Designing a minibinder against a DUF4760 domain-containing protein

The target is a DUF4760 domain-containing protein from an unclassified Polynucleobacter.

Target sequence: MDCNYFTARDWAYLAVSAVTISGGLVAFFWKLRADSKIASYRETIAYIDRHAAELKKGWHKAENQTASAEEIKAFLNRLEQLAGLVNKKAFDNDLVYESFWSYYYYPLQEPKIKVFLEKARINDDAVYSHYLNLANEWSSRISEEETSTSAI

Starting binder sequence: SRRRRRARRRLARRLARLQELIDELLELLEDPEQVADLRRAMDEFTADVEAVLDADDENDINLFVGIAGFYTEGAEELVEEYRAR

Modelled complex:
Amino acid sequence: MDCNYFTARDWAYLAVSAVTISGGLVAFFWKLRADSKIASYRETIAYIDRHAAELKKGWHKAENQTASAEEIKAFLNRLEQLAGLVNKKAFDNDLVYESFWSYYYYPLQEPKIKVFLEKARINDDAVYSHYLNLANEWSSRISEEETSTSAI
Amino acid sequence: SRRRRRARRRLARRLARLQELIDELLELLEDPEQVADLRRAMDEFTADVEAVLDADDENDINLFVGIAGFYTEGAEELVEEYRAR
């Protein structure tokens, strides 16, 4: 497809979809106190800055039924990588939950994603296992939050 | 939606708490250059949060709930350290 068919509206939509994450605070904290906790924050923010826009685009396409199989694969591969970093304790589970929990909950309700996962895992249940394990682990937290009374 | 409204409130609360901690850290810092850098960094983050809230996208709001959580924990530890000095 030729890029010349994109309208100004299409480009404006893509630009508006991108979230800006200023890194000044984490950089300041690092200069003040360089330790493993601040380093982990820096790496988590770097991951978000590198991947969050593509995750949002991929989810938007999946949710609207316009994602190709390759786009679903790229979407799930990013989330499998993130889940792996959480499993290795490189990223904090609770904080990643707060930022990303929806990416481990709503896609599993989409028929195209369910079919893709079934096909990908037919011969090897290790495929996307970090994603699925993290989604399962977080499912009880999500259920608890849905049944809790509003604090506000 | 109810979930989005809850996320918005949580982000606002974390931003407010973070601001309190940063204000305290600004009073504890003695280097004027550090004070200026911290003010600028906090102003930039506040602008990012305001933009995310204006766009009202639940995925972006959730991202910033987590980021504000990181910053709040970091700020609490730094304030405790600098109070001890």
């Amino acid at each position: 497809m030729d890029c010349n068919y994109f309208t100004a509206r299409d480009w404006a939509y893509l630009a508006v979809s991108a979230v800006t994450i200023s890194g000044g605070l984490v950089a300041f904290f690092w200069k003040l106190r360089a330790d493993s906790k601040i380093a982990s924050y820096r790496e988590t923010i770097a991951y978000i800055d590198r991947h969050a826009a593509e995750l949002k685009k991929g989810w938007h396409k999946a949710e609207n039924q316009t994602a190709s199989a390759e786009e679903i694969k790229a979407f799930l591969n990013r989330l499998e990588q993130l889940a792996g970093l959480v499993n290795k304790k490189a990223f904090d589970n609770d904080l990643v939950y707060e930022s990303f929990w929806s990416y481990y909950y709503y896609p599993l309700q989409e028929p195209k994603i369910k079919v893709f996962l079934e096909k990908a895992r037919i011969n090897d249940d290790a495929v996307y296992s970090h994603y699925l394990n993290l989604a399962n682990e977080w499912s009880s937290r999500i259920s608890e939050e849905e049944t809790s009374t509003s604090a506000i | 939606s109810r979930r989005r409204r809850r996320a918005r409130r949580r982000l606002a609360r974390r931003l407010a708490r973070l601001q309190e901690l940063i204000d305290e850290l600004l009073e504890l810092l003695e280097d004027p250059e550090q004070v200026a850098d911290l003010r600028r960094a906090m102003d930039e983050f506040t602008a990012d949060v305001e933009a995310v809230l204006d766009a009202d996208d639940e995925n972006d709001i959730n991202l910033f709930v987590g980021i504000a959580g990181f910053y709040t924990e970091g700020a609490e530890e730094l304030v405790e350290e600098y109070r001890a000095r």

Every structure and binding outcome here is computed, and none has been measured.

Round 1. Should changing the binder's phenylalanine 64 to proline be a priority? Prediction: no, binding falls sharply. In the binder's third helix, Phe64 rests against the target's Val19 and Ile21, whereas proline reaches only Ile21. Proline offers less hydrophobic surface and cannot donate a backbone hydrogen bond, so it probably also strains the helix. The starting design remains the baseline.

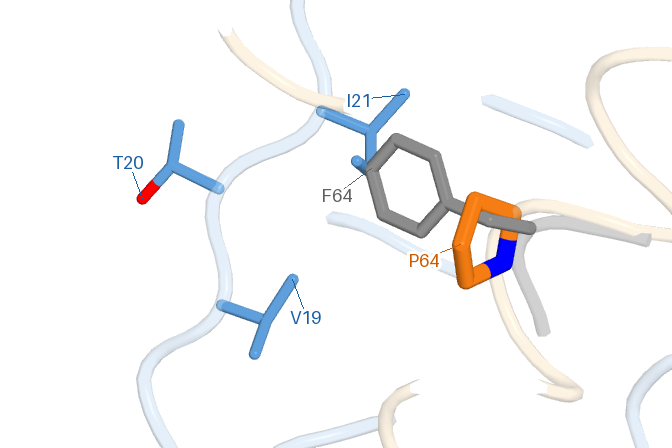
Phenylalanine 64 to proline beside the target's Val19, Thr20 and Ile21, with the old side chain gray, the new one orange and target residues blue. The close-ups each come from a single predicted structure, whose polar contacts are dashed; the description keeps to bonds found in a majority of the models.

Round 2. Claim: changing aspartate 48 to glutamine makes a better binder. Agree or disagree? Prediction: disagree, it binds worse. Asp48, in the second helix, hydrogen-bonds to both the backbone and side chain of the target's Ser22. Glutamine bonds to the backbone of target Thr20 and Ser22 and touches Ile21, but loses the side-chain bond. A short, charged acceptor seems to suit this loop better, and Asp48 stays.

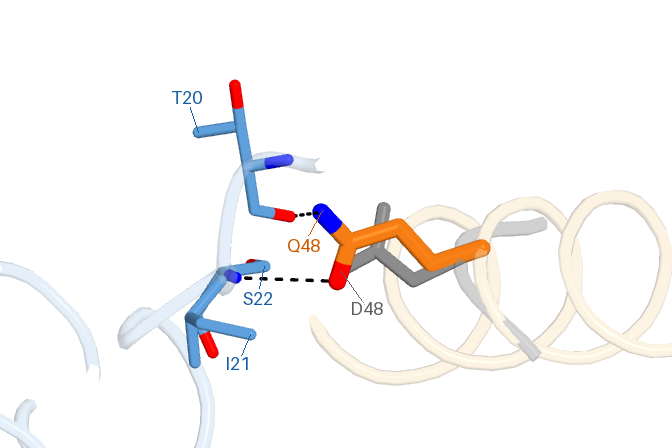
Aspartate 48 to glutamine beside the target's Thr20, Ile21 and Ser22.

Round 3. Is the binder worse after changing leucine 38 to methionine and alanine 41 to lysine? Prediction: yes, it binds worse. Both sit in the second helix. Methionine keeps leucine's contact with the target's Phe28, while lysine keeps alanine's contacts with target Gly24 and Leu25 and adds Phe28. A long, charged side chain may sit poorly on this nonpolar patch, but the two effects cannot be separated. Neither replacement is kept.

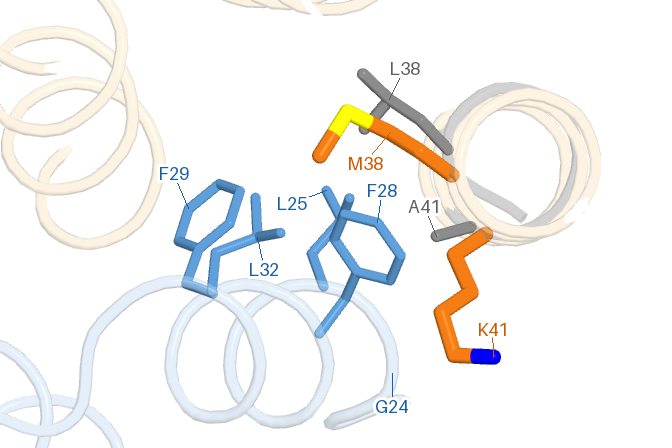
Leucine 38 to methionine and alanine 41 to lysine near the target's Gly24, Leu25 and Phe28.

Round 4. Up, down or flat: binding after changing glycine 69 to phenylalanine? Prediction: down. Gly69, in the third helix, only grazes the target's Leu95, while the new ring meets Asp94, Leu95 and Glu98. Elsewhere, binder Arg3 loses its salt bridge to target Glu146, and binder Glu73 its hydrogen bond to target Tyr41. The ring may be an awkward wedge between acidic residues, so Gly69 stays.

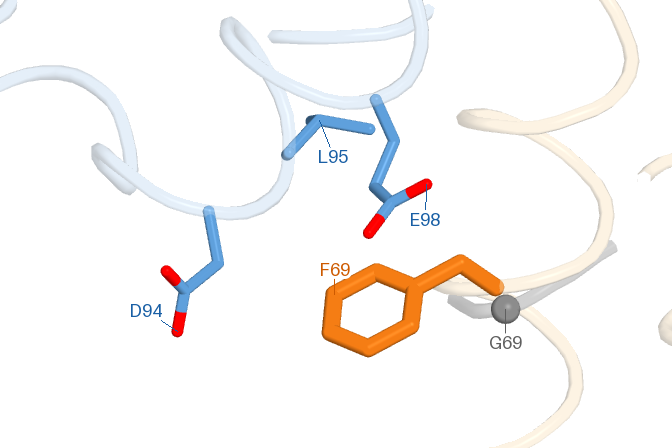
Glycine 69 to phenylalanine beside the target's Asp94, Leu95 and Glu98.

Round 5. Does changing glutamate 81 to threonine make the binder hold the target less or more avidly? Prediction: less avidly. Near the end of the third helix, Glu81 forms a salt bridge with the target's Arg33. Threonine manages a hydrogen bond to that arginine, but giving up the complementary charge is a plausible cost. The baseline stands.

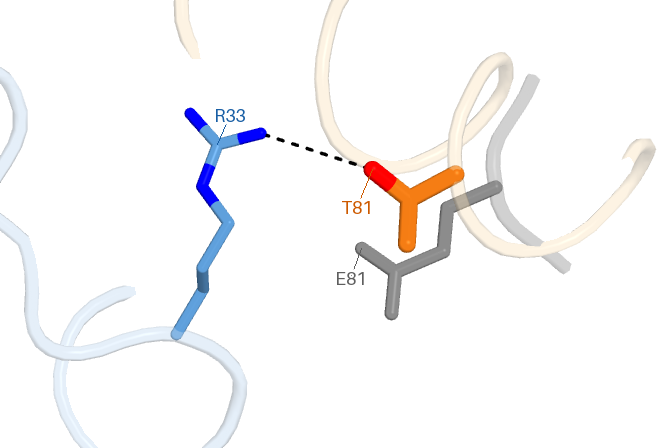
Glutamate 81 to threonine beside the target's Arg33.

Round 6. Would changing leucine 63 to valine hurt the binder's grip? Prediction: yes, it would weaken binding. From the third helix, Leu63 nestles against the target's Ile48, Ser99 and Phe100. Valine preserves the backbone hydrogen bond to Ser99 but loses all of that packing. One carbon smaller, it appears too short to fill the site, and it is dropped.

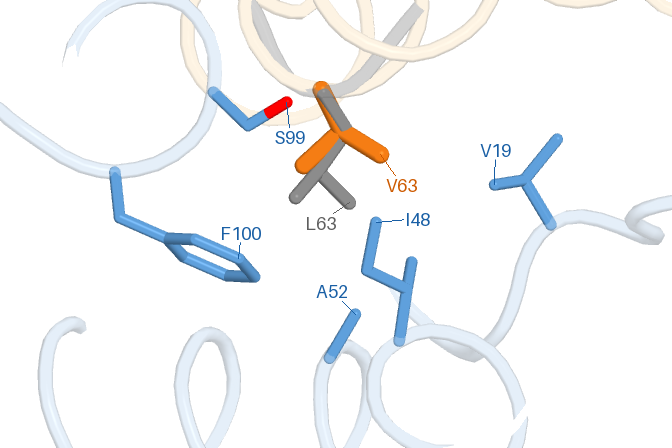
Leucine 63 to valine near the target's Ile48, Ser99 and Phe100.

Round 7. Does changing phenylalanine 64 to tryptophan deserve priority? Prediction: no, binding drops steeply. Like proline, tryptophan keeps the target's Ile21 and loses Val19. Binder Asp60 also loses touch with Val19, and binder Phe70 with target Ile45. With both a smaller and a larger residue faring badly, this position seems to need phenylalanine's particular shape, and Phe64 stays.

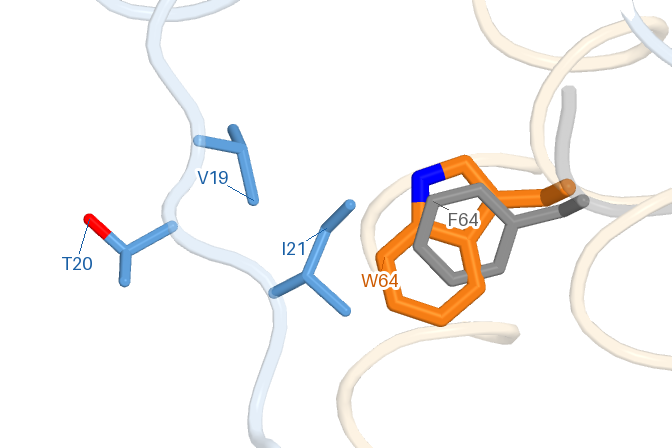
Phenylalanine 64 to tryptophan beside the target's Val19, Thr20 and Ile21.

Round 8. Claim: changing glutamine 34 to aspartate and leucine 63 to isoleucine makes a better binder. Agree or disagree? Prediction: agree, it binds better. In the second helix, Asp34 retains glutamine's contact with the target's Phe28 and adds a salt bridge to Lys31. Ile63 keeps the backbone bond to target Ser99 and, unlike valine, still reaches Ile48 and Phe100. Either replacement or both could account for the gain. This variant becomes the baseline.

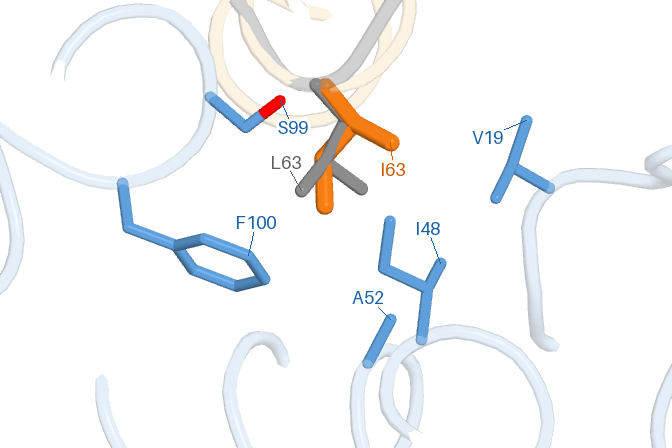
Leucine 63 to isoleucine near the target's Ile48, Ser99 and Phe100.

Round 9. Is the binder worse after changing arginine 3 to glutamate and glutamate 44 to asparagine? Prediction: yes, it binds worse. Arg3, in the first helix, lies against the target's Trp101 and Tyr106 and hydrogen-bonds to the latter. Glutamate loses these contacts and puts a negative charge near target Glu146. Position 44, in the second helix, hardly meets the target in either form. The charge reversal is thus the likelier cause, though it is not tested alone. Both are discarded.

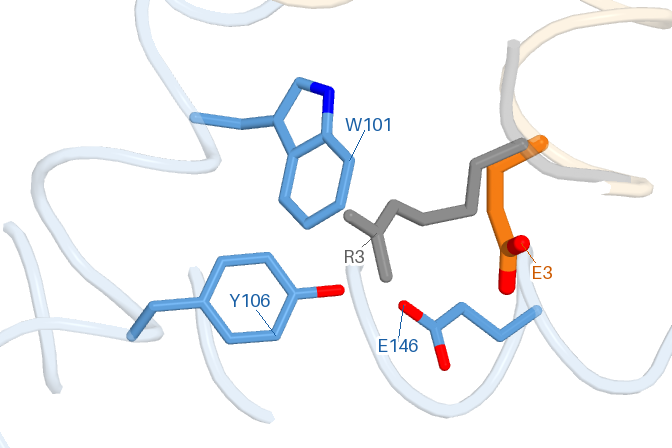
Arginine 3 to glutamate near the target's Trp101, Tyr106 and Glu146.

Round 10. Up, down or flat: binding after changing glycine 74 to isoleucine? Prediction: up. Gly74, in the third helix, scarcely reaches the target's Phe29 and Tyr41. Isoleucine fits against both and against Ile38, probably filling a hydrophobic hollow that glycine leaves empty. Binder Tyr82 loses its contact with target Leu32, apparently at an acceptable cost. Ile74 joins the baseline.

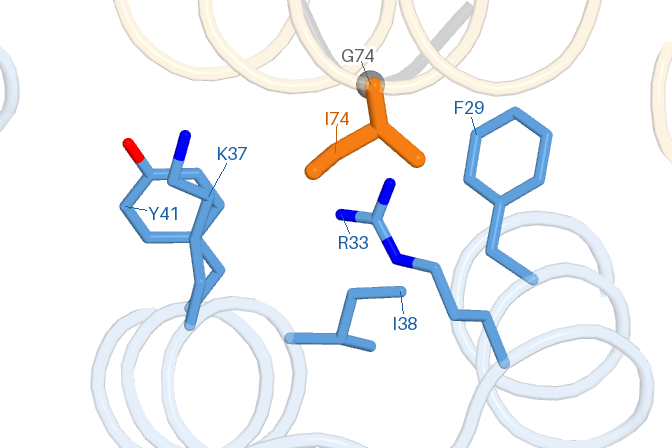
Glycine 74 to isoleucine among the target's Phe29, Ile38 and Tyr41.

Round 11. With asparagine 59 changed to histidine and phenylalanine 70 to threonine, does the binder hold on less or more avidly? Prediction: about equally avidly. Both sit in the third helix. Asn59 touches the target's Tyr103, and histidine adds a hydrogen bond to it plus contacts with Lys56 and Trp59. Thr70 keeps phenylalanine's contacts with target Tyr41 and Leu95 but loses Ile45. The effects could cancel, or both could be small. The baseline is unchanged.

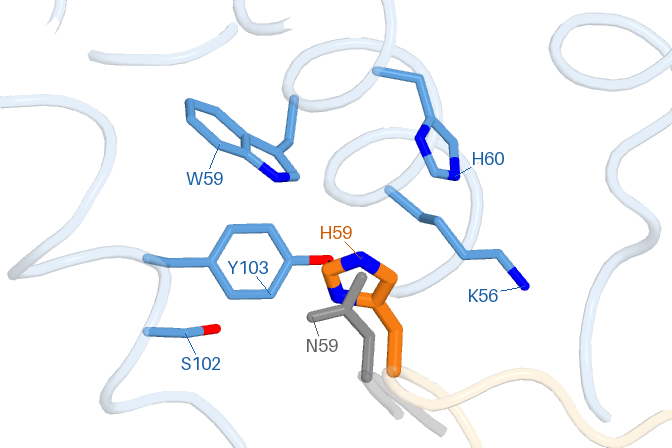
Asparagine 59 to histidine near the target's Lys56, Trp59 and Tyr103.

Round 12. Would changing leucine 38 to alanine and tyrosine 71 to phenylalanine hurt the grip? Prediction: yes, it would weaken binding greatly. Ala38 still touches the target's Phe28, but binder Asp34 and Asp37 no longer do. In the third helix, Phe71 keeps tyrosine's contacts with target Leu25, Val26 and Phe29 and trades Ile45 for Tyr41. Thinner packing around Phe28, the missing hydroxyl or both may be responsible. Neither replacement is kept.

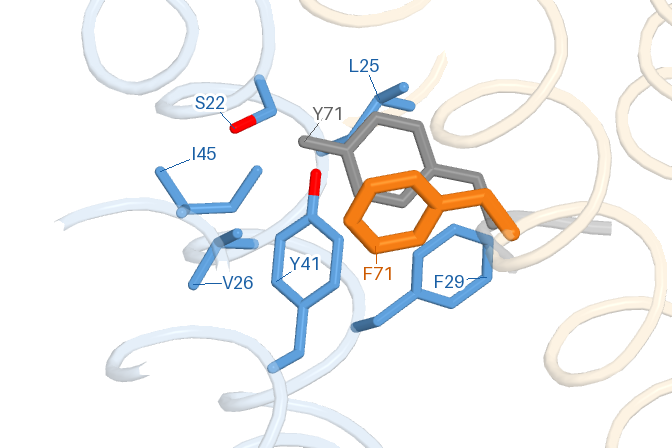
Tyrosine 71 to phenylalanine among the target's Leu25, Val26, Phe29, Tyr41 and Ile45.

Round 13. Should changing phenylalanine 70 to threonine on its own be a priority? Prediction: not particularly, as binding is about unchanged. Threonine again keeps the target's Tyr41 and Leu95 and loses Ile45, which binder Ile67 now touches, perhaps in compensation. The ring appears dispensable, and comparison with round 11 suggests that His59 adds little despite its extra contacts. The baseline retains Phe70.

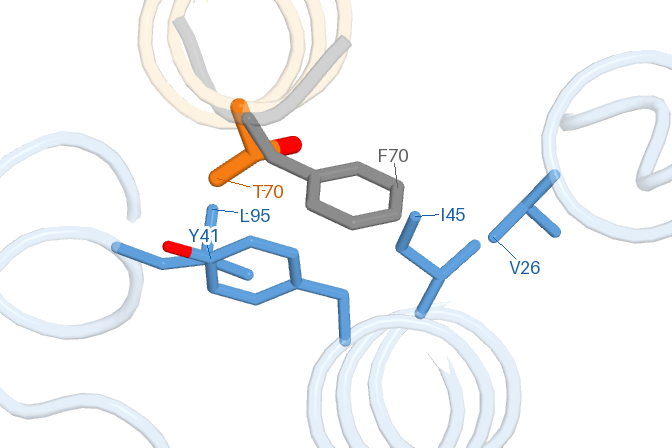
Phenylalanine 70 to threonine near the target's Tyr41, Ile45 and Leu95.

Round 14. Claim: changing asparagine 62 to lysine and glutamate 81 to glutamine makes a better binder. Agree or disagree? Prediction: disagree, it binds far worse. Asn62, in the third helix, skims the target's Glu98, Ser99, Trp101 and Ser102, while lysine leans on Trp101. Glu81 only brushes target Arg33 in this baseline, as does glutamine. Removing that negative charge echoes round 5, but the contacts do not explain so large a fall or show which replacement drives it. Both are dropped.

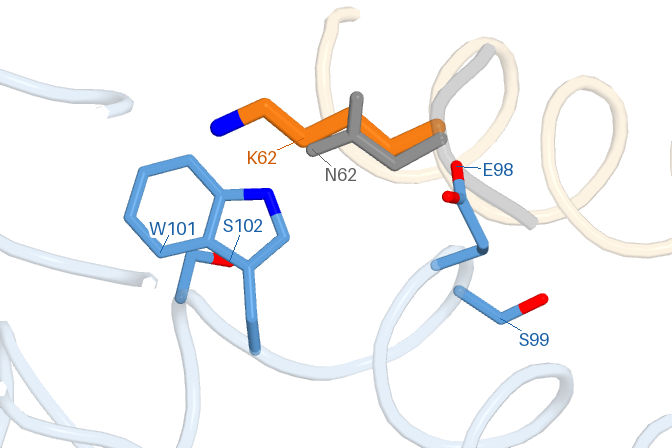
Asparagine 62 to lysine near the target's Glu98, Ser99, Trp101 and Ser102.

Round 15. Is the binder worse after changing aspartate 34 to leucine? Prediction: no, it binds about the same. Leucine gives up the salt bridge to the target's Lys31 but lies against Phe28, Lys31 and Leu32. Nonpolar contact may make up for the lost charge pair, or this position may simply matter little. Asp34 stays.

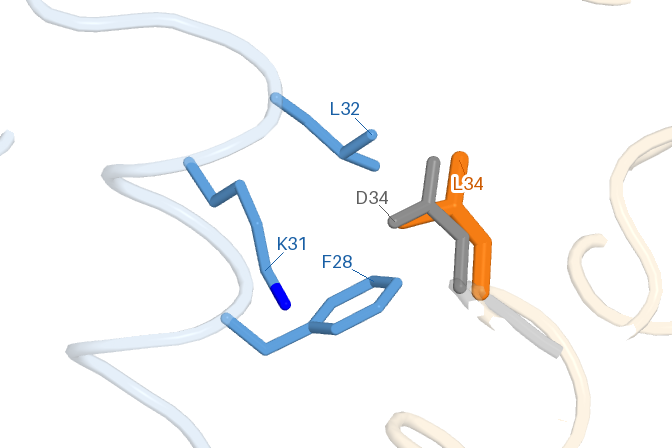
Aspartate 34 to leucine beside the target's Phe28, Lys31 and Leu32.

Round 16. Up, down or flat: binding after changing isoleucine 22 to tryptophan? Prediction: down. Ile22, in the first helix, touches the target's Phe29, and tryptophan adds Leu25. However, binder Leu29 and Asp34 both lose contact with target Phe28, suggesting that the bulky ring disturbs nearby packing. Ile22 stays.

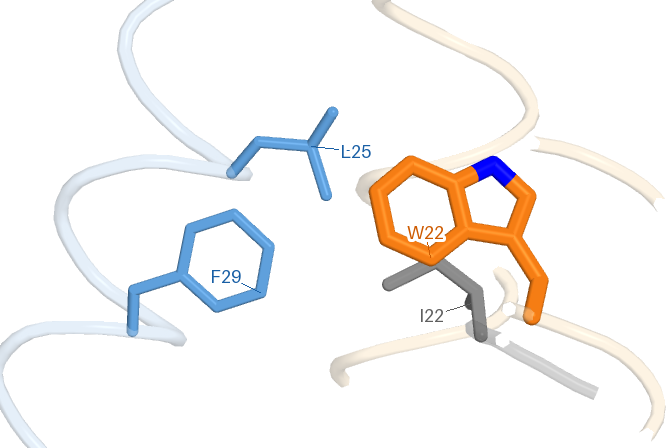
Isoleucine 22 to tryptophan beside the target's Leu25 and Phe29.

The best design overall is the baseline from round 10, carrying glutamine 34 to aspartate, leucine 63 to isoleucine and glycine 74 to isoleucine. It is predicted to bind far better than the starting design, and its interface is modelled with confidence.

Final binder sequence: SRRRRRARRRLARRLARLQELIDELLELLEDPEDVADLRRAMDEFTADVEAVLDADDENDINIFVGIAGFYTEIAEELVEEYRAR

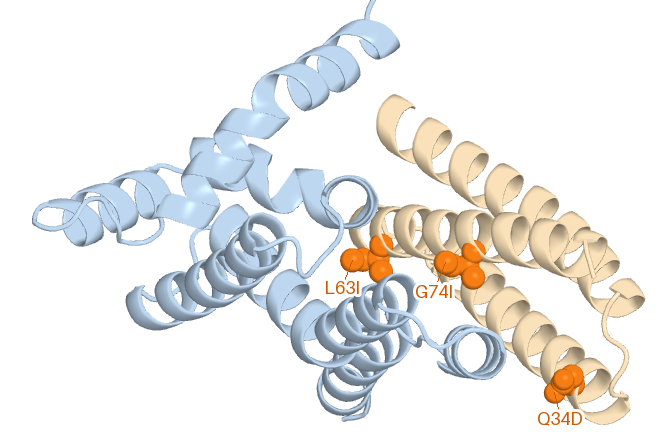
The whole final complex, with the target pale blue, the binder pale orange and the side chains that differ from the start as orange spheres.

For this target, the predictions favor a closely fitted hydrophobic face on the binder's third helix. Position 63 needs leucine or isoleucine to reach the target's Ile48, position 64 phenylalanine against Ile21, and position 74 a nonpolar side chain such as isoleucine among Phe29, Ile38 and Tyr41. Binder Tyr71, Leu38 and Ala41 cover the target's helix from Gly24 to Phe29 and are worth retaining, though their replacements are tested only in pairs.

Around that core, the predictions favor matched polar groups: binder Asp48 at the target's Ser22, glutamates at binder positions 73, 77 and 81 facing target Lys37 and Arg33, and first-helix arginines facing target Glu98, Tyr106 and Glu145. Binder positions 34, 59 and 70 appear more tolerant. The models argue against large rings at binder positions 22 and 69, proline or tryptophan at 64, valine at 63 and, less certainly, an acid at 3 or lysine at 41 or 62. They favor added bulk where it fills a nonpolar gap, since extra contacts alone often bring no predicted gain.